Antibody edits against a bacterial tRNA-binding protein

The target is a tRNA-binding protein from Acetobacteraceae, possibly one domain of it, with residues named without a prefix: MEPDSGQPAFSTASDALDIRVGTVTQARLDAGVTQMWIDFGPQFGIRRTATKLSKRYKADQLIGSQVCAVVNPRPQVTSFNQVLALGMPDRSGEVVLIRPDQRVPDGGKLF

The starting antibody Fv has heavy (H:) and light (L:) chains, each numbered sequentially: VH: EVQLVESGGGLVQPGGSLRLSCAASGFTISDSYMHWVRQAPGKGLEWVASIYTKTDYKSYADSVKGRFTISADTSKNTAYLQMNSLRAEDTAVYYCARSVFLYDDDDEILLPFDYWGQGTLVTVSS VL: DIQMTQSPSSLSASVGDRVTITCRASQSLDIDVAWYQQKPGKAPKLLIYSDSKLYSGVPSRFSGSRSGTDFTLTISSLQPEDFATYYCQQEVGKYTFGQGTKVEIK

The two are predicted to dock like this:
Amino acid sequence: MEPDSGQPAFSTASDALDIRVGTVTQARLDAGVTQMWIDFGPQFGIRRTATKLSKRYKADQLIGSQVCAVVNPRPQVTSFNQVLALGMPDRSGEVVLIRPDQRVPDGGKLF
Amino acid sequence: EVQLVESGGGLVQPGGSLRLSCAASGFTISDSYMHWVRQAPGKGLEWVASIYTKTDYKSYADSVKGRFTISADTSKNTAYLQMNSLRAEDTAVYYCARSVFLYDDDDEILLPFDYWGQGTLVTVSS
Amino acid sequence: DIQMTQSPSSLSASVGDRVTITCRASQSLDIDVAWYQQKPGKAPKLLIYSDSKLYSGVPSRFSGSRSGTDFTLTISSLQPEDFATYYCQQEVGKYTFGQGTKVEIK
């Protein structure tokens, strides 16, 4: 990860993770797992992910909403998960998505 | 019982504009994807644009981005395609199609284009 | 963007023949594919979705499968009503169609 001695105004945690906002263009709920296809704009295009989310998330409600995701996950994510959506557990342990507070351009980077 | 009926096609000169309509019956277009797909004479199918009516999320093929606008009016159960700056290569039959969720127990799966209209012809010619 | 290359562009077959049409995605094994049938002067009809799932009302002689980036539509015993043009489609993202395969009477 990093180096180094003497440095810098060079970046920090943002260099380790590339987190961007995208808009869900399609979603599917299959056997308790939520699959999402997320448009990150022209640079990254549409990428997919699957995760178990809170039961409050219906597939038809996800389409058109924005989510935050890691777009450079570690290489072992090779089947369905091209990106990893950001989430945190609620009081019952079910995952709630992290989203931008206001709508922003797709592909925007978390800094 | 599901029907999609396109209208608004016709002959238009290059640089002109045209608005297509897709009237739906037998289902409500709320909570669905509506699509436009075109087919040039003797050619294959080309996706043009889609709108998810619940959230007004829109997407376009690169060949039409900036010139065409998809929209929907759920109160009229109708989707639209506004076509501006028309070119000869836009000449085609324009189909409207839908995608809806299939629900089975806890599963929710968006179908691809399960119902299509019969198309409306757009001819762009001098 | 993913391109869908369909082959053959046309074929001639007889009633009762087994017909196989292939669609190859230009990259990534992470797409799903749908198949459509179109008769002259008519709108397309959905046959197969999610690579291999049969749409409601479609005869069981139609089947779909995938191997890597190759997707296949098979008609196990061609019937007179099956002479048509067939298209594959990427189901997500830009909804890209293959160029079509015309199945004609021999």

All structures and binding outcomes here are computed predictions, with no affinity measurements behind them.

What happens with H:Asp107 to Ile and L:Ile31 to Phe? H:Asp107, in CDR-H3, hydrogen-bonds to the target's Ala31 backbone but sits near the like-charged Asp30, while L:Ile31, in CDR-L1, grazes Arg48. The pair is predicted to stabilize the complex, and this variant becomes the parent for further edits. H:Ile107 only brushes Leu29 and Asp30, H:Asp106 gains a backbone bond with Ala31, and L:Phe31 packs against Trp37 and Ile46. Relief of repulsion and added aromatic packing may both help.

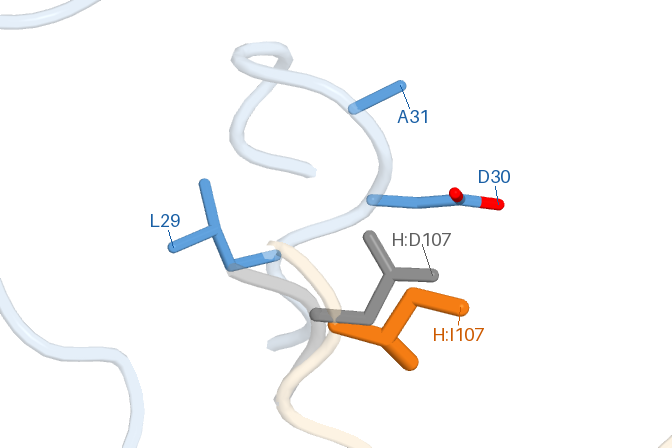
H:Asp107 to Ile near Leu29, Asp30 and Ala31, with the old side chain gray, the new one orange and target residues blue. In every panel, a dashed line is a polar contact in that particular model; the text counts only contacts that most of the models share.

How does the parent take H:Tyr57 to Thr with H:Phe101 to Leu? H:Tyr57, in CDR-H2, lies against Thr23, Thr25 and Gly64 and hydrogen-bonds to Asp39; H:Phe101, in CDR-H3, covers Ala59, Asp60 and Ile63. The variant is predicted to destabilize the complex greatly and is dropped. The antibody shifts, with H:Thr57 touching Thr25, Ile63 and Gly64 and H:Leu101 finding no steady contact. The smaller side chains probably cannot fill the space the rings occupied.

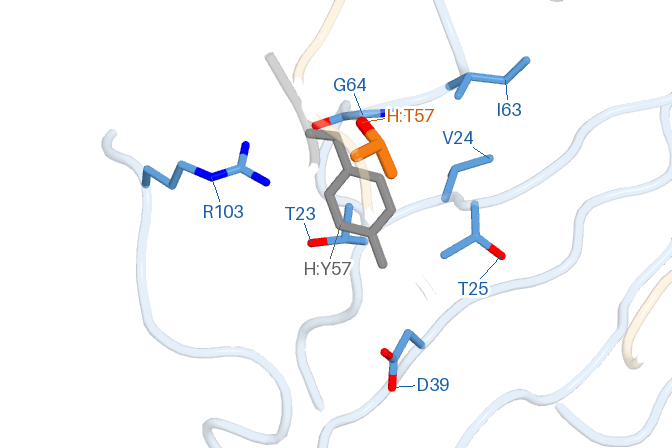
H:Tyr57 to Thr, with Thr23, Thr25, Asp39, Ile63 and Gly64.

What about H:Glu108 to Leu and L:Gly93 to Leu? H:Glu108 pairs backbones with Leu29, packs against Leu29 and Ala59, and bonds to the Ala59 backbone, close to the acidic Asp60. L:Gly93, in CDR-L3, just reaches Ile46. These edits are predicted to destabilize the complex severely, so the parent stays. No reliable binding arrangement emerges. Leucine cannot make glutamate's side-chain hydrogen bond, and replacing glycine may crowd the light-chain loop, but neither explanation is isolated.

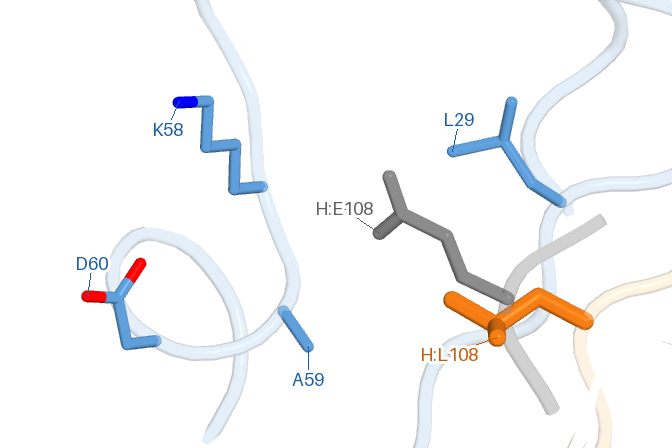
H:Glu108 to Leu, with Leu29, Lys58, Ala59 and Asp60.

What follows from H:Phe101 to Leu with H:Ile107 to Phe? The first rests on Ala59, Asp60 and Ile63, and the second skims Leu29 and Asp30. Together the edits are predicted to destabilize the complex and are not kept. H:Phe107 packs against Asp30, but H:Leu101 misses Ile63, and H:Tyr52 loses its bond to the Asp60 backbone. Leucine may be too small to span this patch.

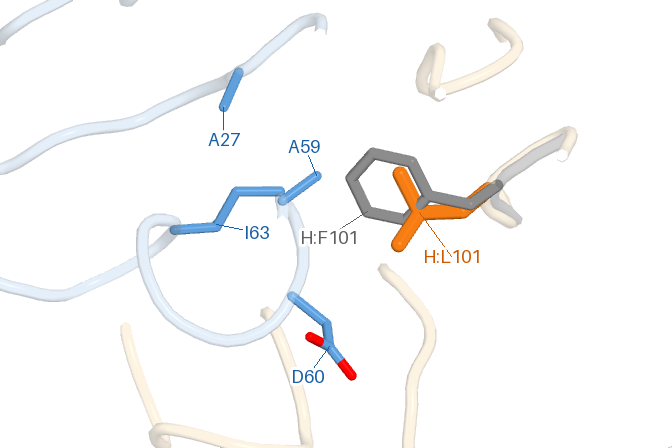
H:Phe101 to Leu, with Ala59, Asp60 and Ile63.

How do H:Leu110 to Arg and L:Leu29 to Tyr fare? H:Leu110, in CDR-H3, leans on Gln26, whereas L:Leu29 has no lasting target contact. The combination is predicted to destabilize the complex sharply and is discarded. H:Arg110 hydrogen-bonds to Gln26, and L:Tyr29 still makes no steady contact. Nearby, L:Asp30 loses its backbone bond to Arg48 and L:Phe31 leaves Ile46. The new bond may be a poor trade for nonpolar packing, or tyrosine may distort CDR-L1.

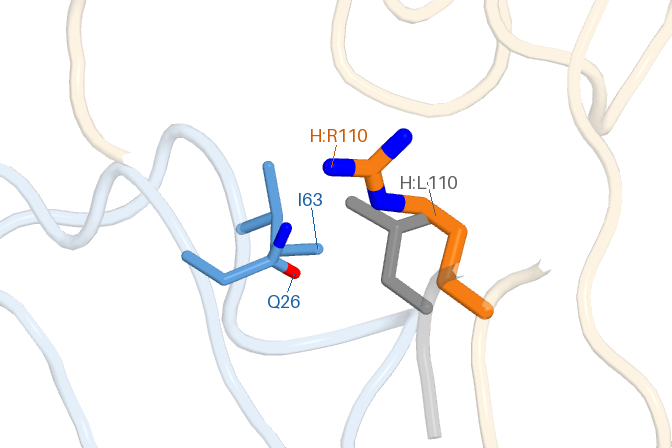
H:Leu110 to Arg, with Gln26 and Ile63.

What comes of H:Asp31 to Ser and H:Ile109 to Glu? H:Asp31, in CDR-H1, sits near the like-charged Asp60, and H:Ile109, in CDR-H3, packs against Arg28. This variant is predicted to stabilize the complex and becomes the new parent. H:Ser31 only grazes Asp60, while H:Glu109 keeps the packing and adds a salt bridge to Arg28. L:Asp32 loses its own bridge to that arginine, and L:Lys53 now lies near it. Better charge matching on the heavy chain probably outweighs those costs, though the two edits' shares are unknown.

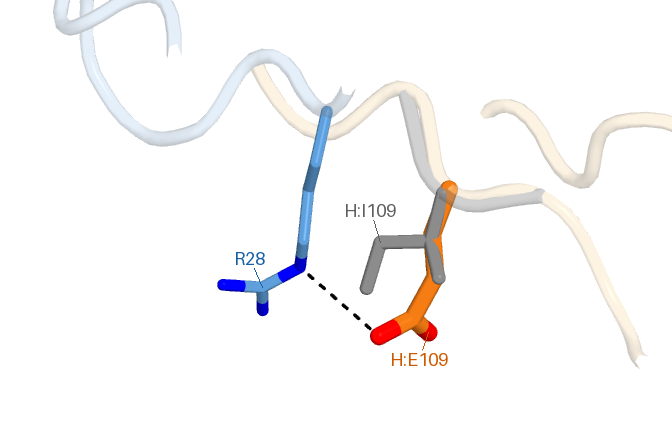
H:Ile109 to Glu beside Arg28.

Where do H:Glu108 to Leu and L:Asp30 to Asn lead? In this parent, H:Glu108 packs against Leu29 and Lys58 and bonds to the Leu29 and Ala59 backbones. L:Asp30 rests on Arg48 and bonds to Gln82 and, through its backbone, to Trp37. The edits are predicted to destabilize the complex, and neither is retained. L:Asn30 adds bonds to Ile46 and Arg48, but H:Leu108 keeps only the backbone pairing with Leu29, and H:Asp106 lets go of Ala31. A loosened CDR-H3 seems the likelier cause.

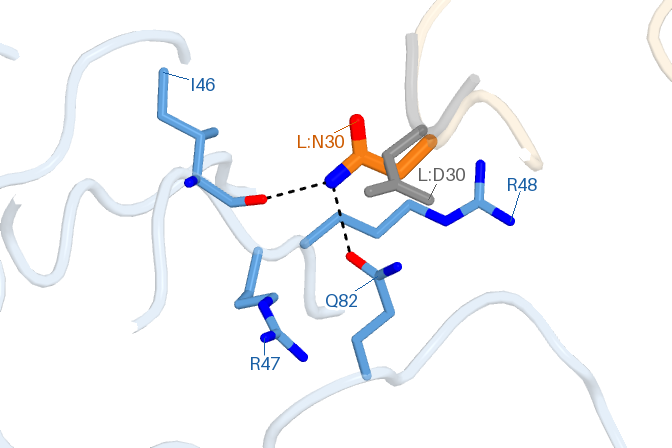
L:Asp30 to Asn, with Ile46, Arg48 and Gln82.

What if H:Tyr57 to Asp accompanies H:Phe101 to Trp? The tyrosine covers Thr23, Thr25 and Gly64, and the phenylalanine covers Ala59, Asp60 and Ile63. The variant is predicted to destabilize the complex heavily and is set aside. The antibody finds no dependable placement. Aspartate exchanges a broad ring for a small charge, which plausibly suits this uncharged patch poorly, although tryptophan's bulk could contribute.

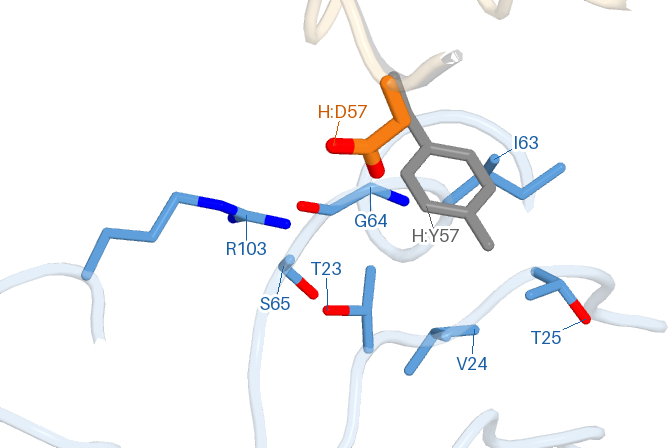
H:Tyr57 to Asp, overlaid on the parent's pose, with Thr23, Thr25 and Gly64.

What do L:Asp30 to Ser and L:Val92 to Gln do? L:Asp30 contacts Trp37, Arg48 and Gln82, and L:Val92, in CDR-L3, packs against Gln26 and Trp37. Predicted stability is essentially unchanged, so the parent stands. L:Ser30 keeps Trp37 and Arg48 but loses Gln82. L:Gln92 preserves the packing and adds a hydrogen bond to Gln26, and L:Asp32 regains its bridge to Arg28. Either both positions are tolerant or the gains and losses cancel.

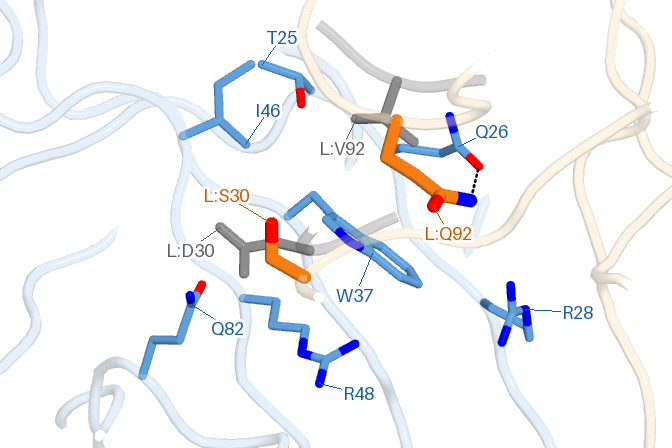
L:Asp30 to Ser and L:Val92 to Gln, with Gln26, Trp37, Arg48 and Gln82.

How does the complex respond to H:Leu110 to His with L:Asp30 to Lys? The leucine packs against Gln26, and the aspartate lies on Arg48 while bonding to Trp37 and Gln82. The pair is predicted to destabilize the complex strongly and goes no further. H:His110 both packs against Gln26 and bonds to it. L:Lys30 touches Arg48 and Phe80 but loses both hydrogen bonds. Its positive charge beside Arg48 is a likely penalty, though histidine may share the blame.

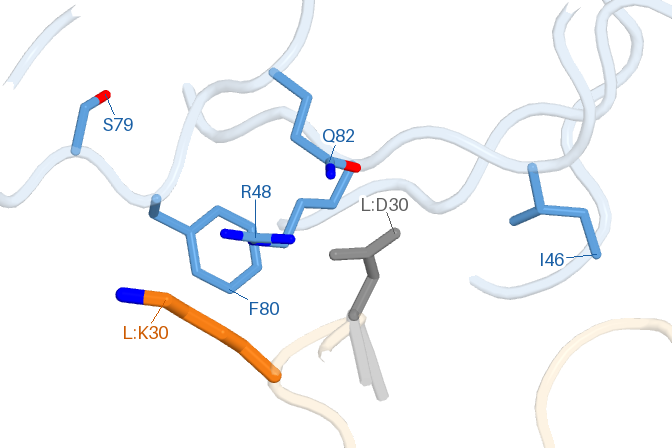
L:Asp30 to Lys, with Arg48, Phe80 and Gln82.

What results from L:Asp30 to Asn with L:Glu91 to Asp? L:Asp30 meets Trp37, Arg48 and Gln82, while L:Glu91, in CDR-L3, only brushes Gln26. The complex is predicted to be about as stable as before, and the parent is retained. L:Asn30 holds Trp37 and Arg48 and trades the Gln82 bond for one to the Ile46 backbone; L:Asp91 remains peripheral. Negative charge therefore seems optional at L:30, which points to H:Leu108 as the problem when it accompanied this asparagine.

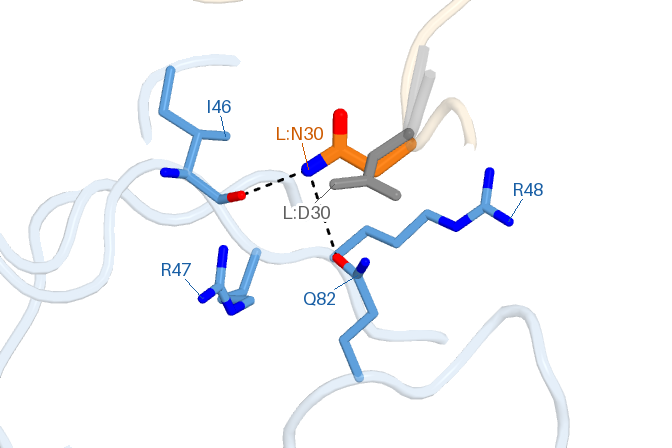
L:Asp30 to Asn, with Ile46, Arg47, Arg48 and Gln82.

What is the effect of H:Tyr52 to Asp and H:Glu108 to Asp? H:Tyr52, in CDR-H2, packs against Asp60 and Ile63 and bonds to the Asp60 backbone. H:Glu108 engages Leu29, Lys58 and Ala59. These edits are predicted to destabilize the complex drastically and are abandoned. No trustworthy structure of the complex emerges. H:Asp52 would bring negative charge toward Asp60 while removing a ring, and H:Asp108 may be too short to reach Ala59.

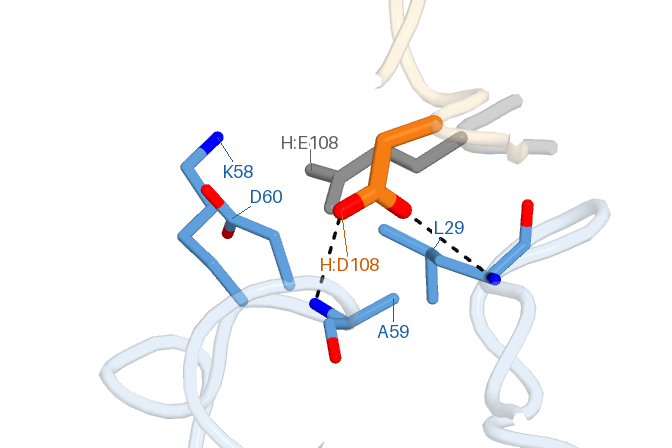
H:Glu108 to Asp, with Leu29, Lys58, Ala59 and Asp60.

What changes with H:Tyr33 to Ser and H:Phe101 to Trp? H:Tyr33, in CDR-H1, bonds to the Thr25 backbone and packs against Ile63, which H:Phe101 touches along with Ala59 and Asp60. The variant is predicted to destabilize the complex and is not carried forward. H:Trp101 keeps all three contacts, but H:Ser33 has no steady partner. H:Tyr52 also loses Asp60, and H:Glu109 loses its salt bridge. The missing tyrosine is the more obvious suspect, though tryptophan could be displacing its neighbours.

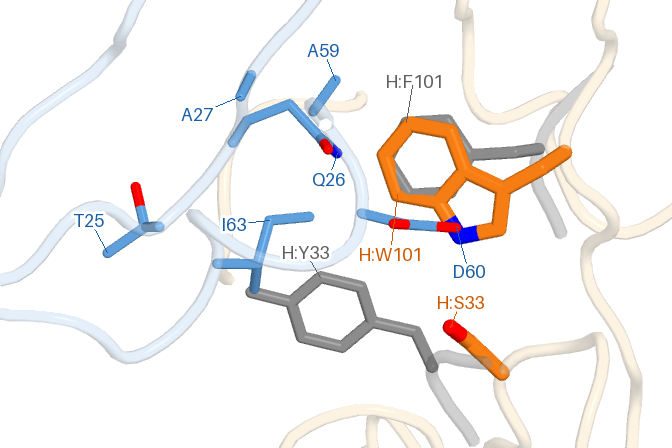
H:Phe101 to Trp and H:Tyr33 to Ser, with Thr25, Ala59, Asp60 and Ile63.

How does H:Lys54 to Arg combine with H:Glu108 to Leu? H:Lys54, in CDR-H2, forms a salt bridge with Asp60, and H:Glu108 contacts Leu29, Lys58 and Ala59. This pairing is predicted to destabilize the complex, leaving the parent in place. H:Arg54 maintains the bridge and adds packing against Asp60 and Gln61. H:Leu108 again retains only its backbone bond with Leu29, and H:Asp106 again loses Ala31. The repetition suggests that glutamate's side chain helps seat the loop.

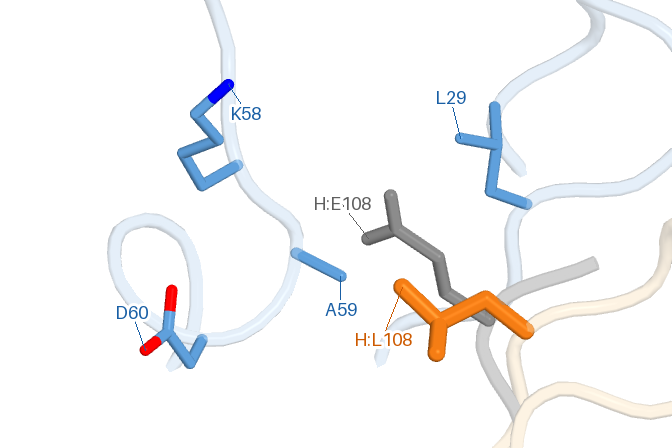
H:Glu108 to Leu, with Leu29, Lys58 and Ala59.

What about H:Tyr33 to Asp together with L:Leu29 to Arg? The tyrosine links the Thr25 backbone and Ile63, while the leucine lightly touches Arg48. The edits are predicted to destabilize the complex by a wide margin and are dropped. Neither new residue makes steady contact, and the antibody moves, separating H:Tyr52 from Asp60 and breaking the H:Glu109 salt bridge. The same losses followed serine at H:33, suggesting that the tyrosine anchors the heavy chain; arginine may also disturb CDR-L1.

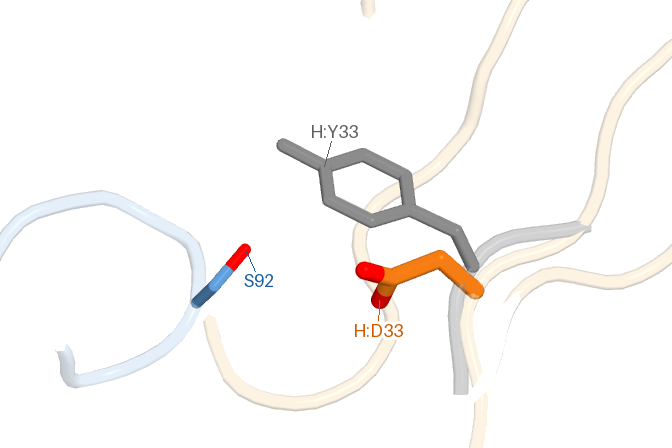
H:Tyr33 to Asp, with the parent overlaid on the variant's pose and Ser92 of the target drawn.

And what of H:Tyr57 to Asp with L:Phe31 to Ile? H:Tyr57 spans Thr23, Thr25 and Gly64, whereas L:Phe31 only grazes Trp37 in this parent. The variant is predicted to destabilize the complex severely and is not adopted. Once more, no reliable placement is found. Both variants carrying H:Asp57 behave this way despite different partner edits, which implicates the exchange of that ring for an acid.

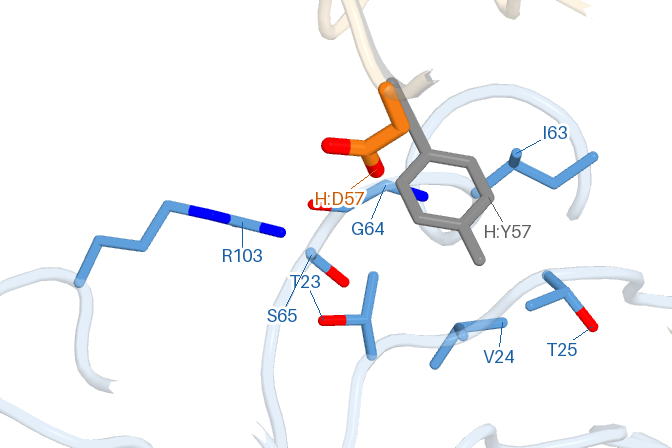
H:Tyr57 to Asp, overlaid on the parent's pose, with Thr23, Thr25, Ile63 and Gly64.

The best design carries H:Asp31 to Ser, H:Asp107 to Ile, H:Ile109 to Glu and L:Ile31 to Phe. It is predicted to form a more stable complex than the starting antibody, with a confidently modelled interface: VH: EVQLVESGGGLVQPGGSLRLSCAASGFTISSSYMHWVRQAPGKGLEWVASIYTKTDYKSYADSVKGRFTISADTSKNTAYLQMNSLRAEDTAVYYCARSVFLYDDDIEELLPFDYWGQGTLVTVSS VL: DIQMTQSPSSLSASVGDRVTITCRASQSLDFDVAWYQQKPGKAPKLLIYSDSKLYSGVPSRFSGSRSGTDFTLTISSLQPEDFATYYCQQEVGKYTFGQGTKVEIK

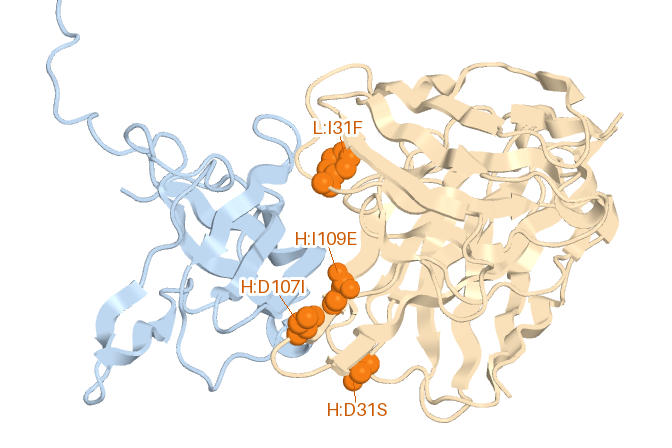
The whole final complex, with the target pale blue, the antibody pale orange and the changed side chains as orange spheres.

What does this target want from a binder? The predictions favor aromatic side chains across the surface formed by Thr23, Thr25, Ala59, Asp60, Ile63 and Gly64: tyrosines at H:33, H:52 and H:57, and phenylalanine at H:101. They favor glutamate at H:108 to reach the Ala59 backbone, and keeping leucine at H:110 against Gln26. Charges are best matched to their neighbours, with H:Glu109 facing Arg28, H:Lys54 facing Asp60, and uncharged residues at H:31 and H:107 beside Asp60 and Asp30. On the light chain, Asp, Asn or Ser appears acceptable at L:30, and Val or Gln at L:92.

The predictions disfavor shrinking the aromatic anchors or making them acidic, shortening H:Glu108 or making it nonpolar, placing lysine beside Arg48, and replacing L:Leu29 with bulkier residues. Because every edit came in a pair, these preferences are inferences, firmest where the same result recurs with different partners.